User: The target is the Flavobacteriales protein annotated as "Plasmid stabilization system".

Target sequence: MRYNLVILDQAQEEINQAYKYYLEISFSVMKSFDDQLEKAYQSLETNPFFQFRYKRLRALPFKSFPYMIFFDINEEEKVVYIYSVFNTNQSPEKYPDR

Starting nanobody, numbered sequentially: QVQLVESGGGLVQPGGSLRLSCAASGIISNIDITGWYRQAPGKQRELVARSFDVDLIAYADSVKGRFTISRDNDKSTVYLQMNSLKPEDTAVYYCNIRGRADEETERWISWGQGTQVTVSS

Predicted complex (target, then binder):
């Protein structure tokens, strides 16, 4: 059984900003980011049980990009809530409020 | 489960045109990100075109000016118009869509079986 993903507004905005940033570098770099984001979605949909990294949120880091996905799981509904796709070059003080 | 079905491929001569369609098996509201990919035999799948949430569209350099991505949200369908086709465009073409299915949640709706495009002289 797969989990449904809910990408919250903050995460959606961060994803759009990341795509724009990498596209200005090159199509190839943006494609590499897209590939890793797609892999992360697949991991969360099939096995989202990563360790807690910040308060009540779990985190899944990207391998080749300075981003981390902050999320939570509602097991009863089989839903993964993606709170942030966080640029790790930012201060930890800007981690999502949840 | 919502599934994607790519169609519209075929055999065409160089310089010809094809219009690919990517239809979801159910209703997808609020399509925000979509993409077309292609895979030639023995090669990795490559991104051809992507349309982003803010209506920003990116094309691979090899198809700029020749290919156009578009969508019809009412039909939960994404299109790829391919003009001035070349032999190097020969591949199986795939799409993906991100949006809300019958629920209020967003999800990626991944690859169908693809549609074959063959450009030969």
């Amino acid at each position: 059984m797969r989990y449904n993903l809910v990408i919250l507004d903050q995460a959606q905005e961060e994803i759009n900003q990341a795509y724009k940033y990498y596209l200005e570098i090159s199509f190839s770099v943006m494609k590499s980011f897209d590939d890793q984001l797609e892999k992360a979605y697949q991991s969360l949909e099939t096995n989202p049980f990563f360790q807690f990294r910040y308060k009540r949120l779990r985190a899944l880091p990207f391998k080749s990009f300075p981003y981390m996905i902050f999320f939570d799981i509602n097991e009863e509904e089989k839903v993964v809530y993606i709170y942030s796709v966080f640029n790790t070059n930012q201060s930890p003080e800007k981690y999502p409020d949840r | 489960q919502v599934q994607l079905v790519e169609s519209g491929g075929g055999l065409v001569q160089p310089g010809g045109s094809l219009r690919l369609s990517c239809a979801a098996s159910g209703i997808i509201s609020n399509i925000d990100i979509t993409g077309w990919y292609r895979q030639a035999p023995g090669k990795q799948r490559e991104l051809v075109a992507r349309s982003f949430d803010v209506d920003l569209i990116a094309y691979a350099d090899s198809v700029k000016g020749r290919f156009t991505i578009s969508r019809d949200n009412d039909k939960s369908t994404v299109y790829l118009q391919m003009n001035s086709l070349k032999p190097e465009d020969t591949a199986v073409y795939y799409c993906n869509i991100r949006g809300r299915a019958d629920e209020e949640t967003e999800r990626w709706i991944s690859w169908g079986q693809g549609t074959q495009v063959t450009v030969s002289s």

All structures and binding changes here are computed predictions, unconfirmed by measurement.

Determine whether binding rises after W to F at position 108, in CDR3. The starting design has no reliable pose, so W108's contacts are unknown.

Reply: No, predicted binding stays flat. The pose remains uncertain with the smaller ring, and the starting design remains the current lead.

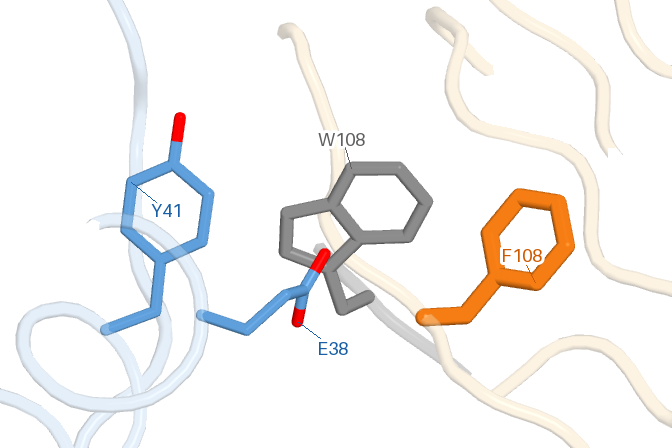
W to F at position 108, with the old side chain gray, the new one orange, and target E38 and Y41 blue. Here and below, any dashes link polar atoms that lie close in one sampled model; the text follows the consensus of the predictions, so the two can differ.

User: Categorise W to A at the same position: affinity-enhancing, affinity-reducing, or affinity-neutral.

Reply: Affinity-neutral, as modelled. A108 makes no consistent target contact, and the ring appears to contribute little here. W108 stays.

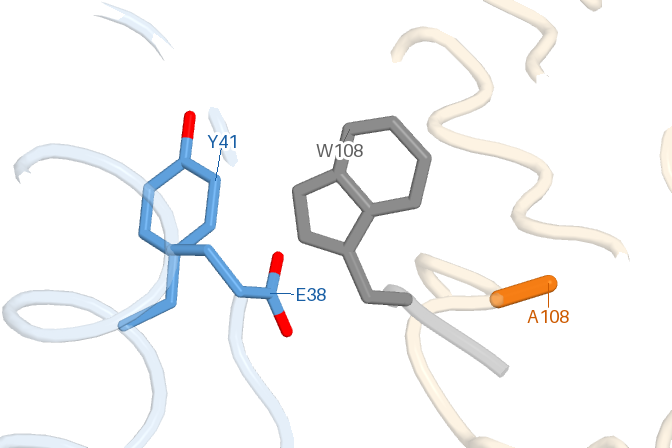
W to A at position 108, with target E38 and Y41.

User: Explain what R to H at position 98 does to binding. This CDR3 residue also has no dependable contacts.

Reply: It enhances predicted binding, giving a new current lead. H98 rests against target Y41, and a compact ring may fit there more easily than a long, charged chain.

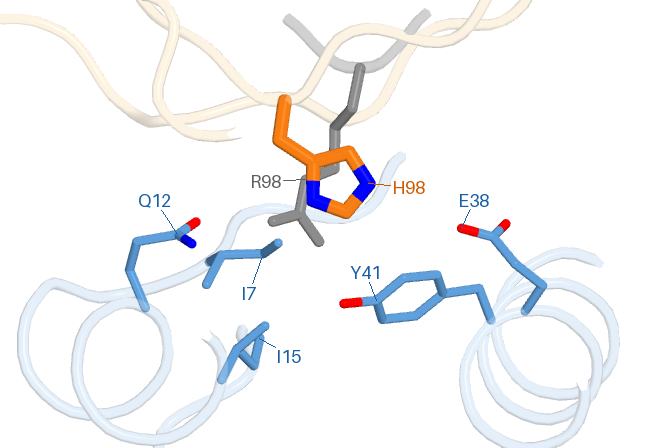
R to H at position 98, with target I7, Q12, I15, E38 and Y41.

User: Determine whether binding rises after D to P at position 32, F to Y at position 52 and L to Y at position 56. In CDR1, D32 touches target Q12. In CDR2, F52 contacts target Y19, L23 and M30, and L56 contacts K20 and L23.

Reply: No, predicted binding falls sharply, and all three are dropped. The binder no longer settles into a reliable pose. Proline may distort CDR1, or the tyrosines may crowd the target helix, but no single substitution can be blamed.

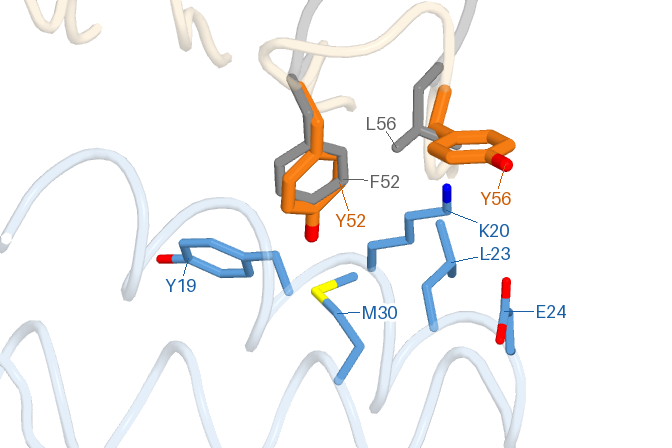
F to Y at position 52 and L to Y at position 56, laid onto the earlier pose, with target Y19, K20, L23, E24 and M30.

User: Categorise R to F at position 107. In CDR3, R107 forms a backbone hydrogen bond with target I7 and a salt bridge with D9, and packs against both and Q12.

Reply: Affinity-enhancing in the prediction, so this becomes the current lead. F107 loses D9 but keeps the backbone bond and the packing against I7 and Q12. Binder D32 gains hydrogen bonds to target Q12 and N16, and binder I33 reaches N16, though binder I109 leaves target L5. The ring probably seats the neighbouring loops better, outweighing the lost charge pair.

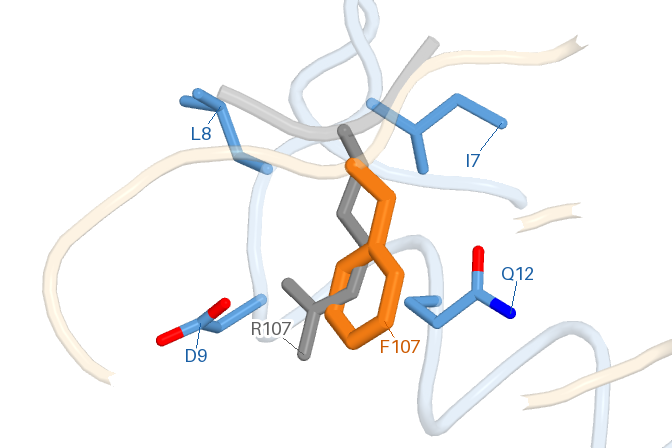
R to F at position 107, with target I7, L8, D9 and Q12.

User: Explain what I to N at position 109 does. This CDR3 isoleucine lies against target I7 and Y41.

Reply: It impairs computed binding, so I109 stays. N109 retains Y41 but loses I7. A polar amide likely covers this hydrophobic patch poorly, and a new hydrogen bond from binder Q1 to target N4 does not compensate.

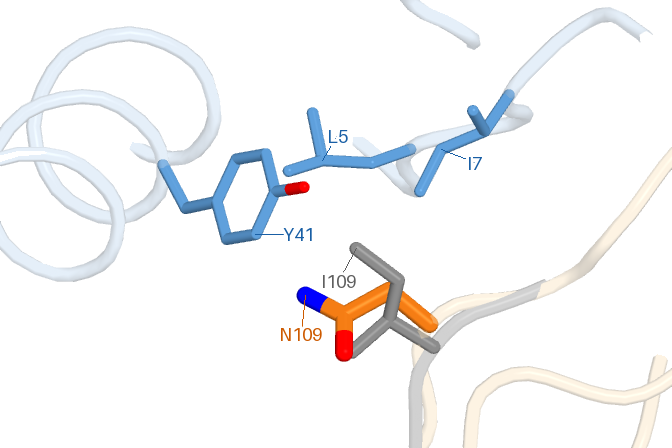
I to N at position 109, with target L5, I7 and Y41.

User: Determine whether binding rises after E to F at position 106. In CDR3, E106 contacts target V6 and L8.

Reply: No, it is predicted to stay flat, and E106 remains. F106 touches the same residues, so extra hydrophobic bulk seems to add little.

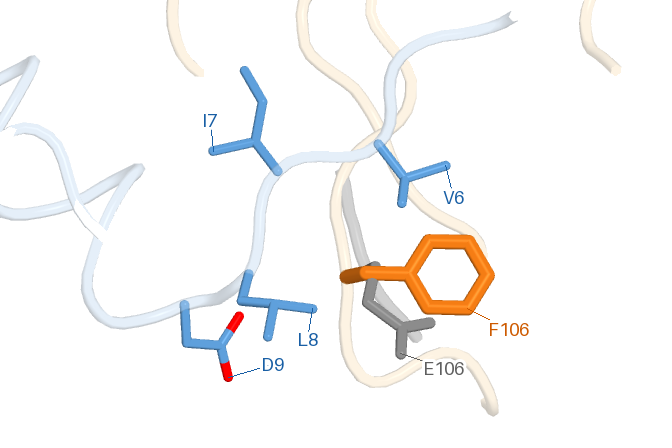
E to F at position 106, with target V6, I7, L8 and D9.

User: Categorise R to Y at position 100. In CDR3, R100 forms a salt bridge with target D9.

Reply: Strongly affinity-reducing, as predicted, so R100 stays. The pose becomes unreliable. Tyrosine cannot supply the positive charge, which probably helps anchor the loop.

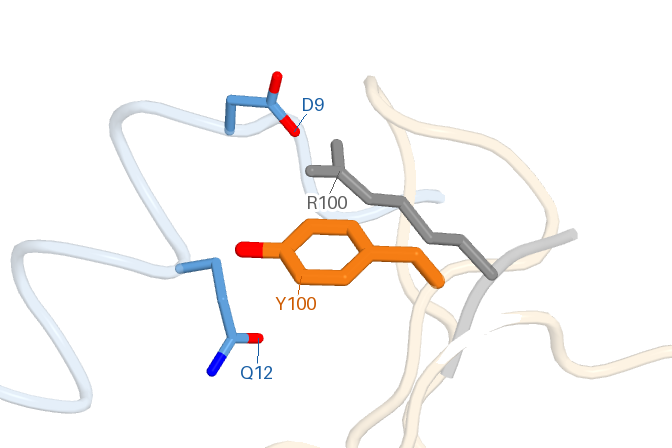
R to Y at position 100, with target D9 and Q12.

User: Explain what F to L at position 52 does. F52 now sits against target Y19 and L23.

Reply: It enhances modelled binding and joins the current lead. L52 contacts Y19 and K20, while binder R50 trades a hydrogen bond to target Y19 for packing against M30. Removing the bulky ring may let CDR2 settle against the helix.

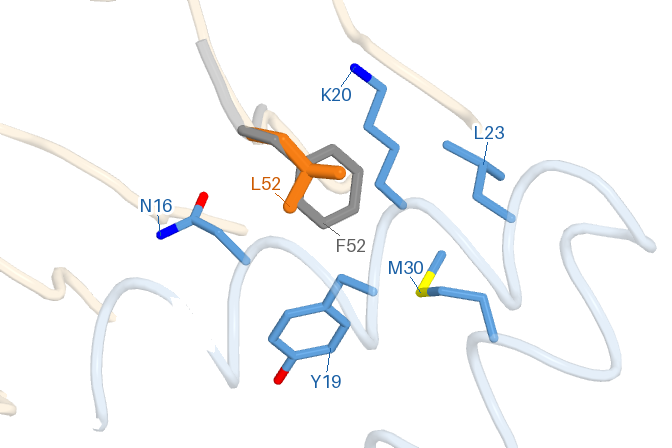
F to L at position 52, with target N16, Y19, K20, L23 and M30.

User: Determine whether binding rises after T to S at position 105. In CDR3, T105 only grazes target I7, L8 and D9.

Reply: No, predicted binding stays level, and T105 remains. S105 just brushes D9, so the missing methyl group seems unimportant.

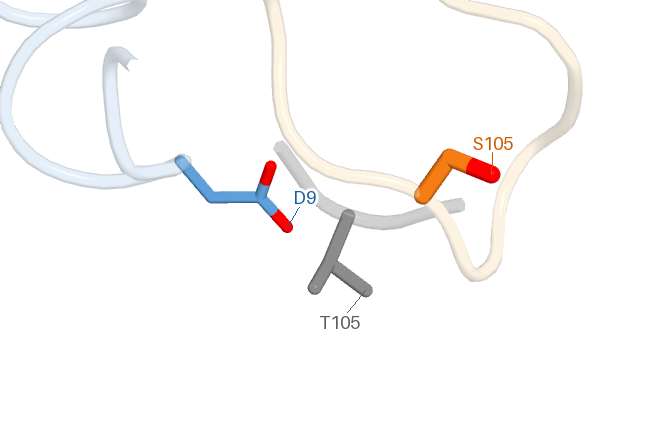
T to S at position 105, with target D9.

User: Categorise F to L at position 107. F107 has its backbone bond to target I7 and leans on Q12.

Reply: Affinity-reducing, by prediction, so F107 stays. L107 loses both and touches target V6 instead. Binder D32 loses its hydrogen bonds to Q12 and N16, and binder I33 leaves I15. Gains elsewhere, including a bond from binder H98 to target Y41, fall short. The ring's shape seems to matter beyond hydrophobicity alone.

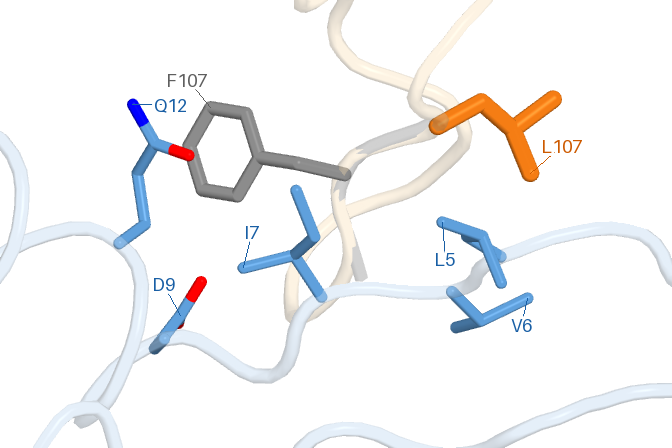
F to L at position 107, with target L5, V6, I7, D9 and Q12.

User: Explain what L to G at position 52 does. L52 contacts target Y19 and K20.

Reply: It leaves predicted binding about unchanged, and L52 is kept. G52 scarcely reaches target N16, while binder L56 shifts from target L23 to Y19, perhaps compensating. This suggests that the earlier gain owes more to removing phenylalanine than to adding leucine.

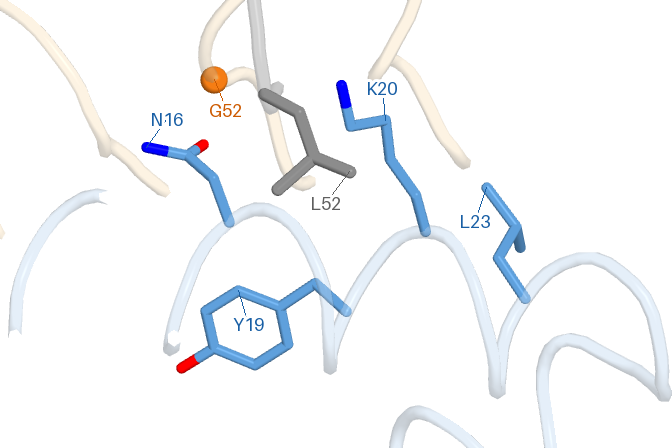
L to G at position 52, with target N16, Y19, K20 and L23.

User: Determine whether binding rises after L to E at position 56, A to G at position 58 and E to G at position 106. L56 contacts target K20 and L23, A58 in CDR2 contacts L23 and F27, and E106 contacts V6 and L8.

Reply: Yes, predicted binding rises, and all three enter the current lead. E56 keeps K20, G58 only skims L23 and F27, and G106 skims V6 and I7. Binder Q1 and H98 lose packing against target N4 and I15, respectively. These thinner contacts do not explain the gain. Charge attraction to K20 or a freer backbone might help, but the substitutions are not isolated.

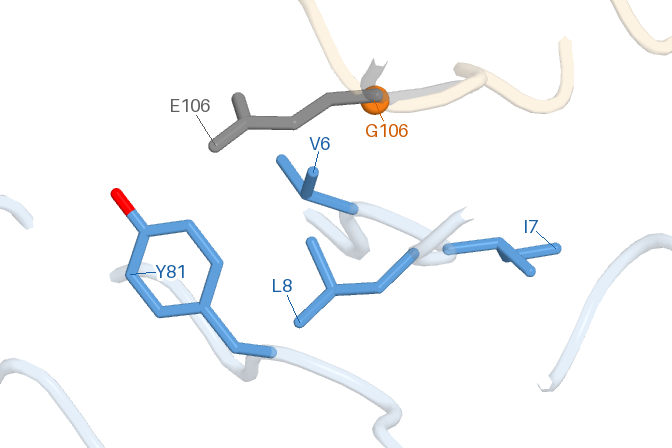
E to G at position 106, with target V6, I7, L8 and Y81.

User: Categorise R to V at position 100, where R100 still pairs with target D9.

Reply: Affinity-reducing in the model, so R100 stays. V100 has no lasting target contact, although binder W108 picks up target N4 and V6. As with tyrosine, the lost salt bridge is the likely cause.

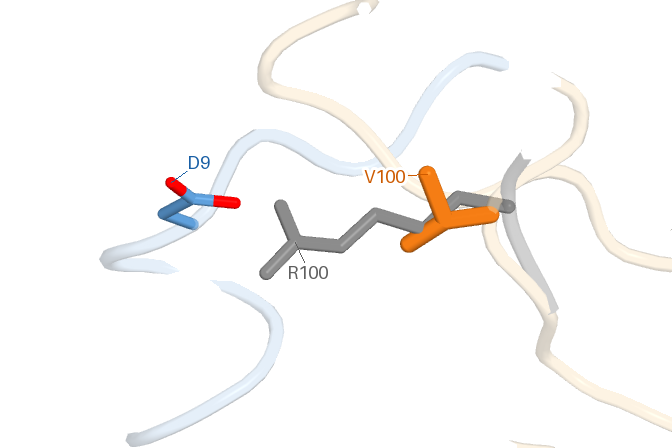
R to V at position 100, with target D9.

User: Explain what D to N at position 32 does. D32 hydrogen-bonds to target Q12 and N16 and packs against Q12.

Reply: It leaves computed binding much the same, and D32 remains. N32 preserves these contacts, suggesting that hydrogen bonding matters more here than charge.

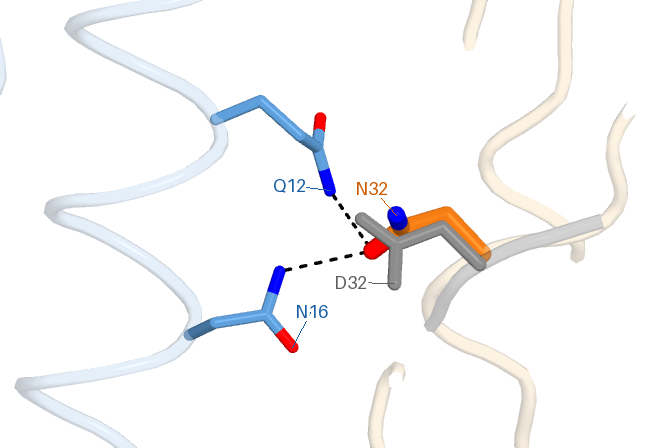
D to N at position 32, with target Q12 and N16.

User: Determine whether binding rises after D to P at position 53. In CDR2, D53 only brushes target N16.

Reply: No, it is expected to stay flat, and D53 remains. P53 packs against N16, apparently with little benefit.

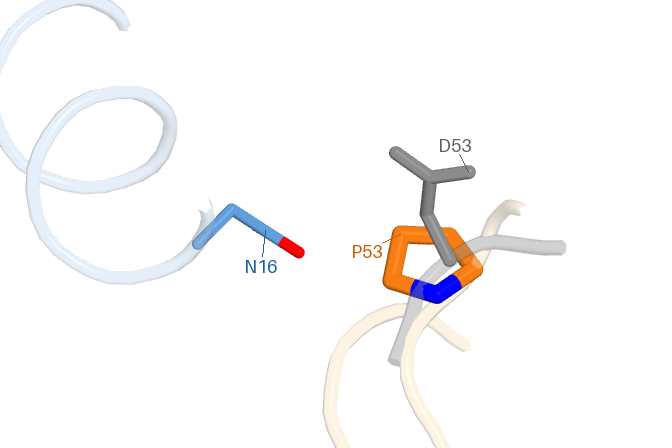
D to P at position 53, with target N16.

User: Categorise D to N at position 32, D to P at position 53 and I to N at position 109 together. D32 bonds to target Q12 and N16, D53 grazes N16, and I109 covers I7 and Y41.

Reply: Affinity-neutral, as computed, so none is kept. N32 holds its bonds, P53 packs against N16, and N109 keeps Y41 while hydrogen-bonding to target E38. Binder H98 now covers target I7, while binder Y37 loses packing against D34. The new contacts may offset the predicted cost of N109 seen earlier, though the lead has also changed since then.

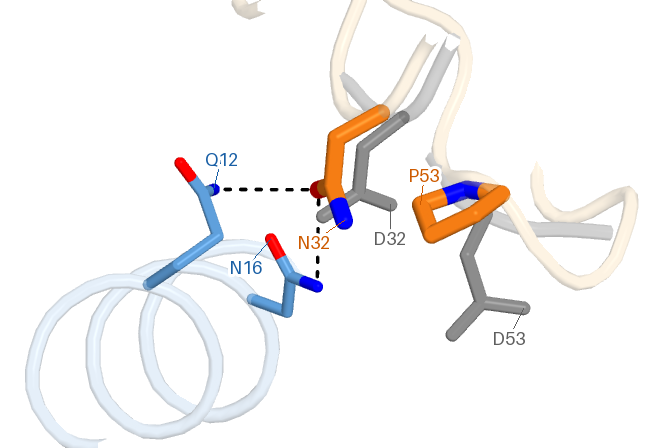
D to N at position 32 and D to P at position 53, with target Q12 and N16.

User: Explain what S to G at position 29, I to L at position 33 and D to P at position 53 do together. In CDR1, S29 has no persistent contact and I33 touches target I15, N16 and Y19. D53 grazes N16.

Reply: They leave predicted binding essentially unchanged and are not kept. G29 stays clear of the target, L33 retains only Y19, and P53 meets N16. Binder T105, F107 and W108 gain target V6, D9 and N4, respectively, perhaps balancing the losses.

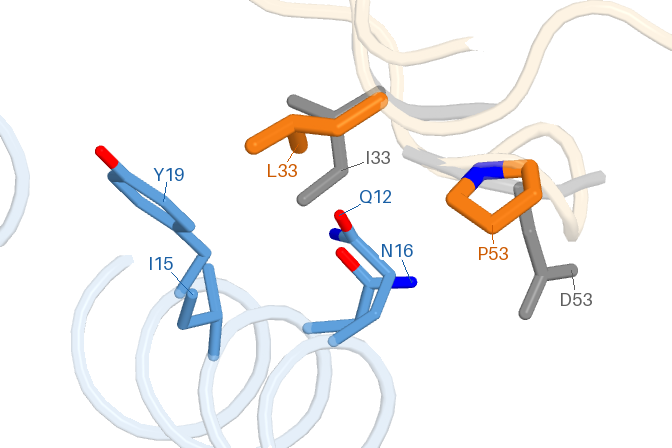
I to L at position 33 and D to P at position 53, with target Q12, I15, N16 and Y19.

User: Which design is best overall, and what does this target want?

Reply: The best design carries L52, E56, G58, H98, G106 and F107. It has a confident pose and far better predicted binding than the start.

Final sequence: QVQLVESGGGLVQPGGSLRLSCAASGIISNIDITGWYRQAPGKQRELVARSLDVDEIGYADSVKGRFTISRDNDKSTVYLQMNSLKPEDTAVYYCNIHGRADEETGFWISWGQGTQVTVSS

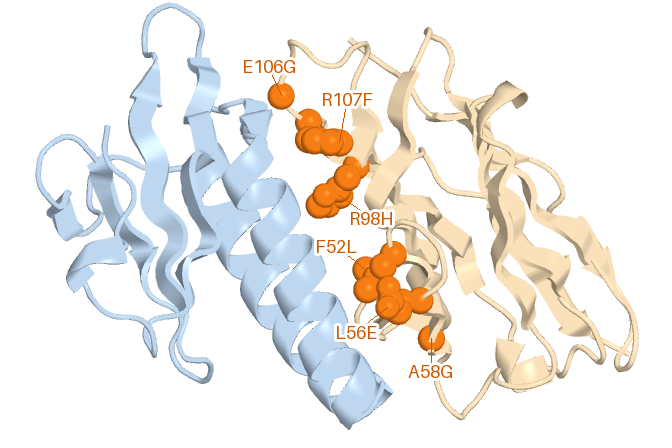
The final complex, with the target pale blue, the binder pale orange and substituted side chains as orange spheres.

In CDR3, the predictions favor histidine at 98, which now hydrogen-bonds to target Q12, and arginine at 100, paired with D9. They favor phenylalanine at 107, against Q12 with its backbone bonded to I7, and isoleucine at 109, covering I7 and Y41.

Along the target helix, they favor a hydrogen-bonding D or N at binder position 32 for Q12 and N16, with I33 against I15, N16 and Y19. Position 52 does better with leucine or glycine than with a ring. E56 beside target K20, G58 and G106 are supported only as a group.

Other binder contacts go untested by substitution: R50 and Y37 engage target D34, E46 pairs with K31, L47 lies against F27, M30, K31 and D34, and A60 touches F27.

The predictions argue against removing the charge at 100, replacing the ring at 107 with leucine, placing asparagine alone at 109, or combining proline at 32 with tyrosines at 52 and 56.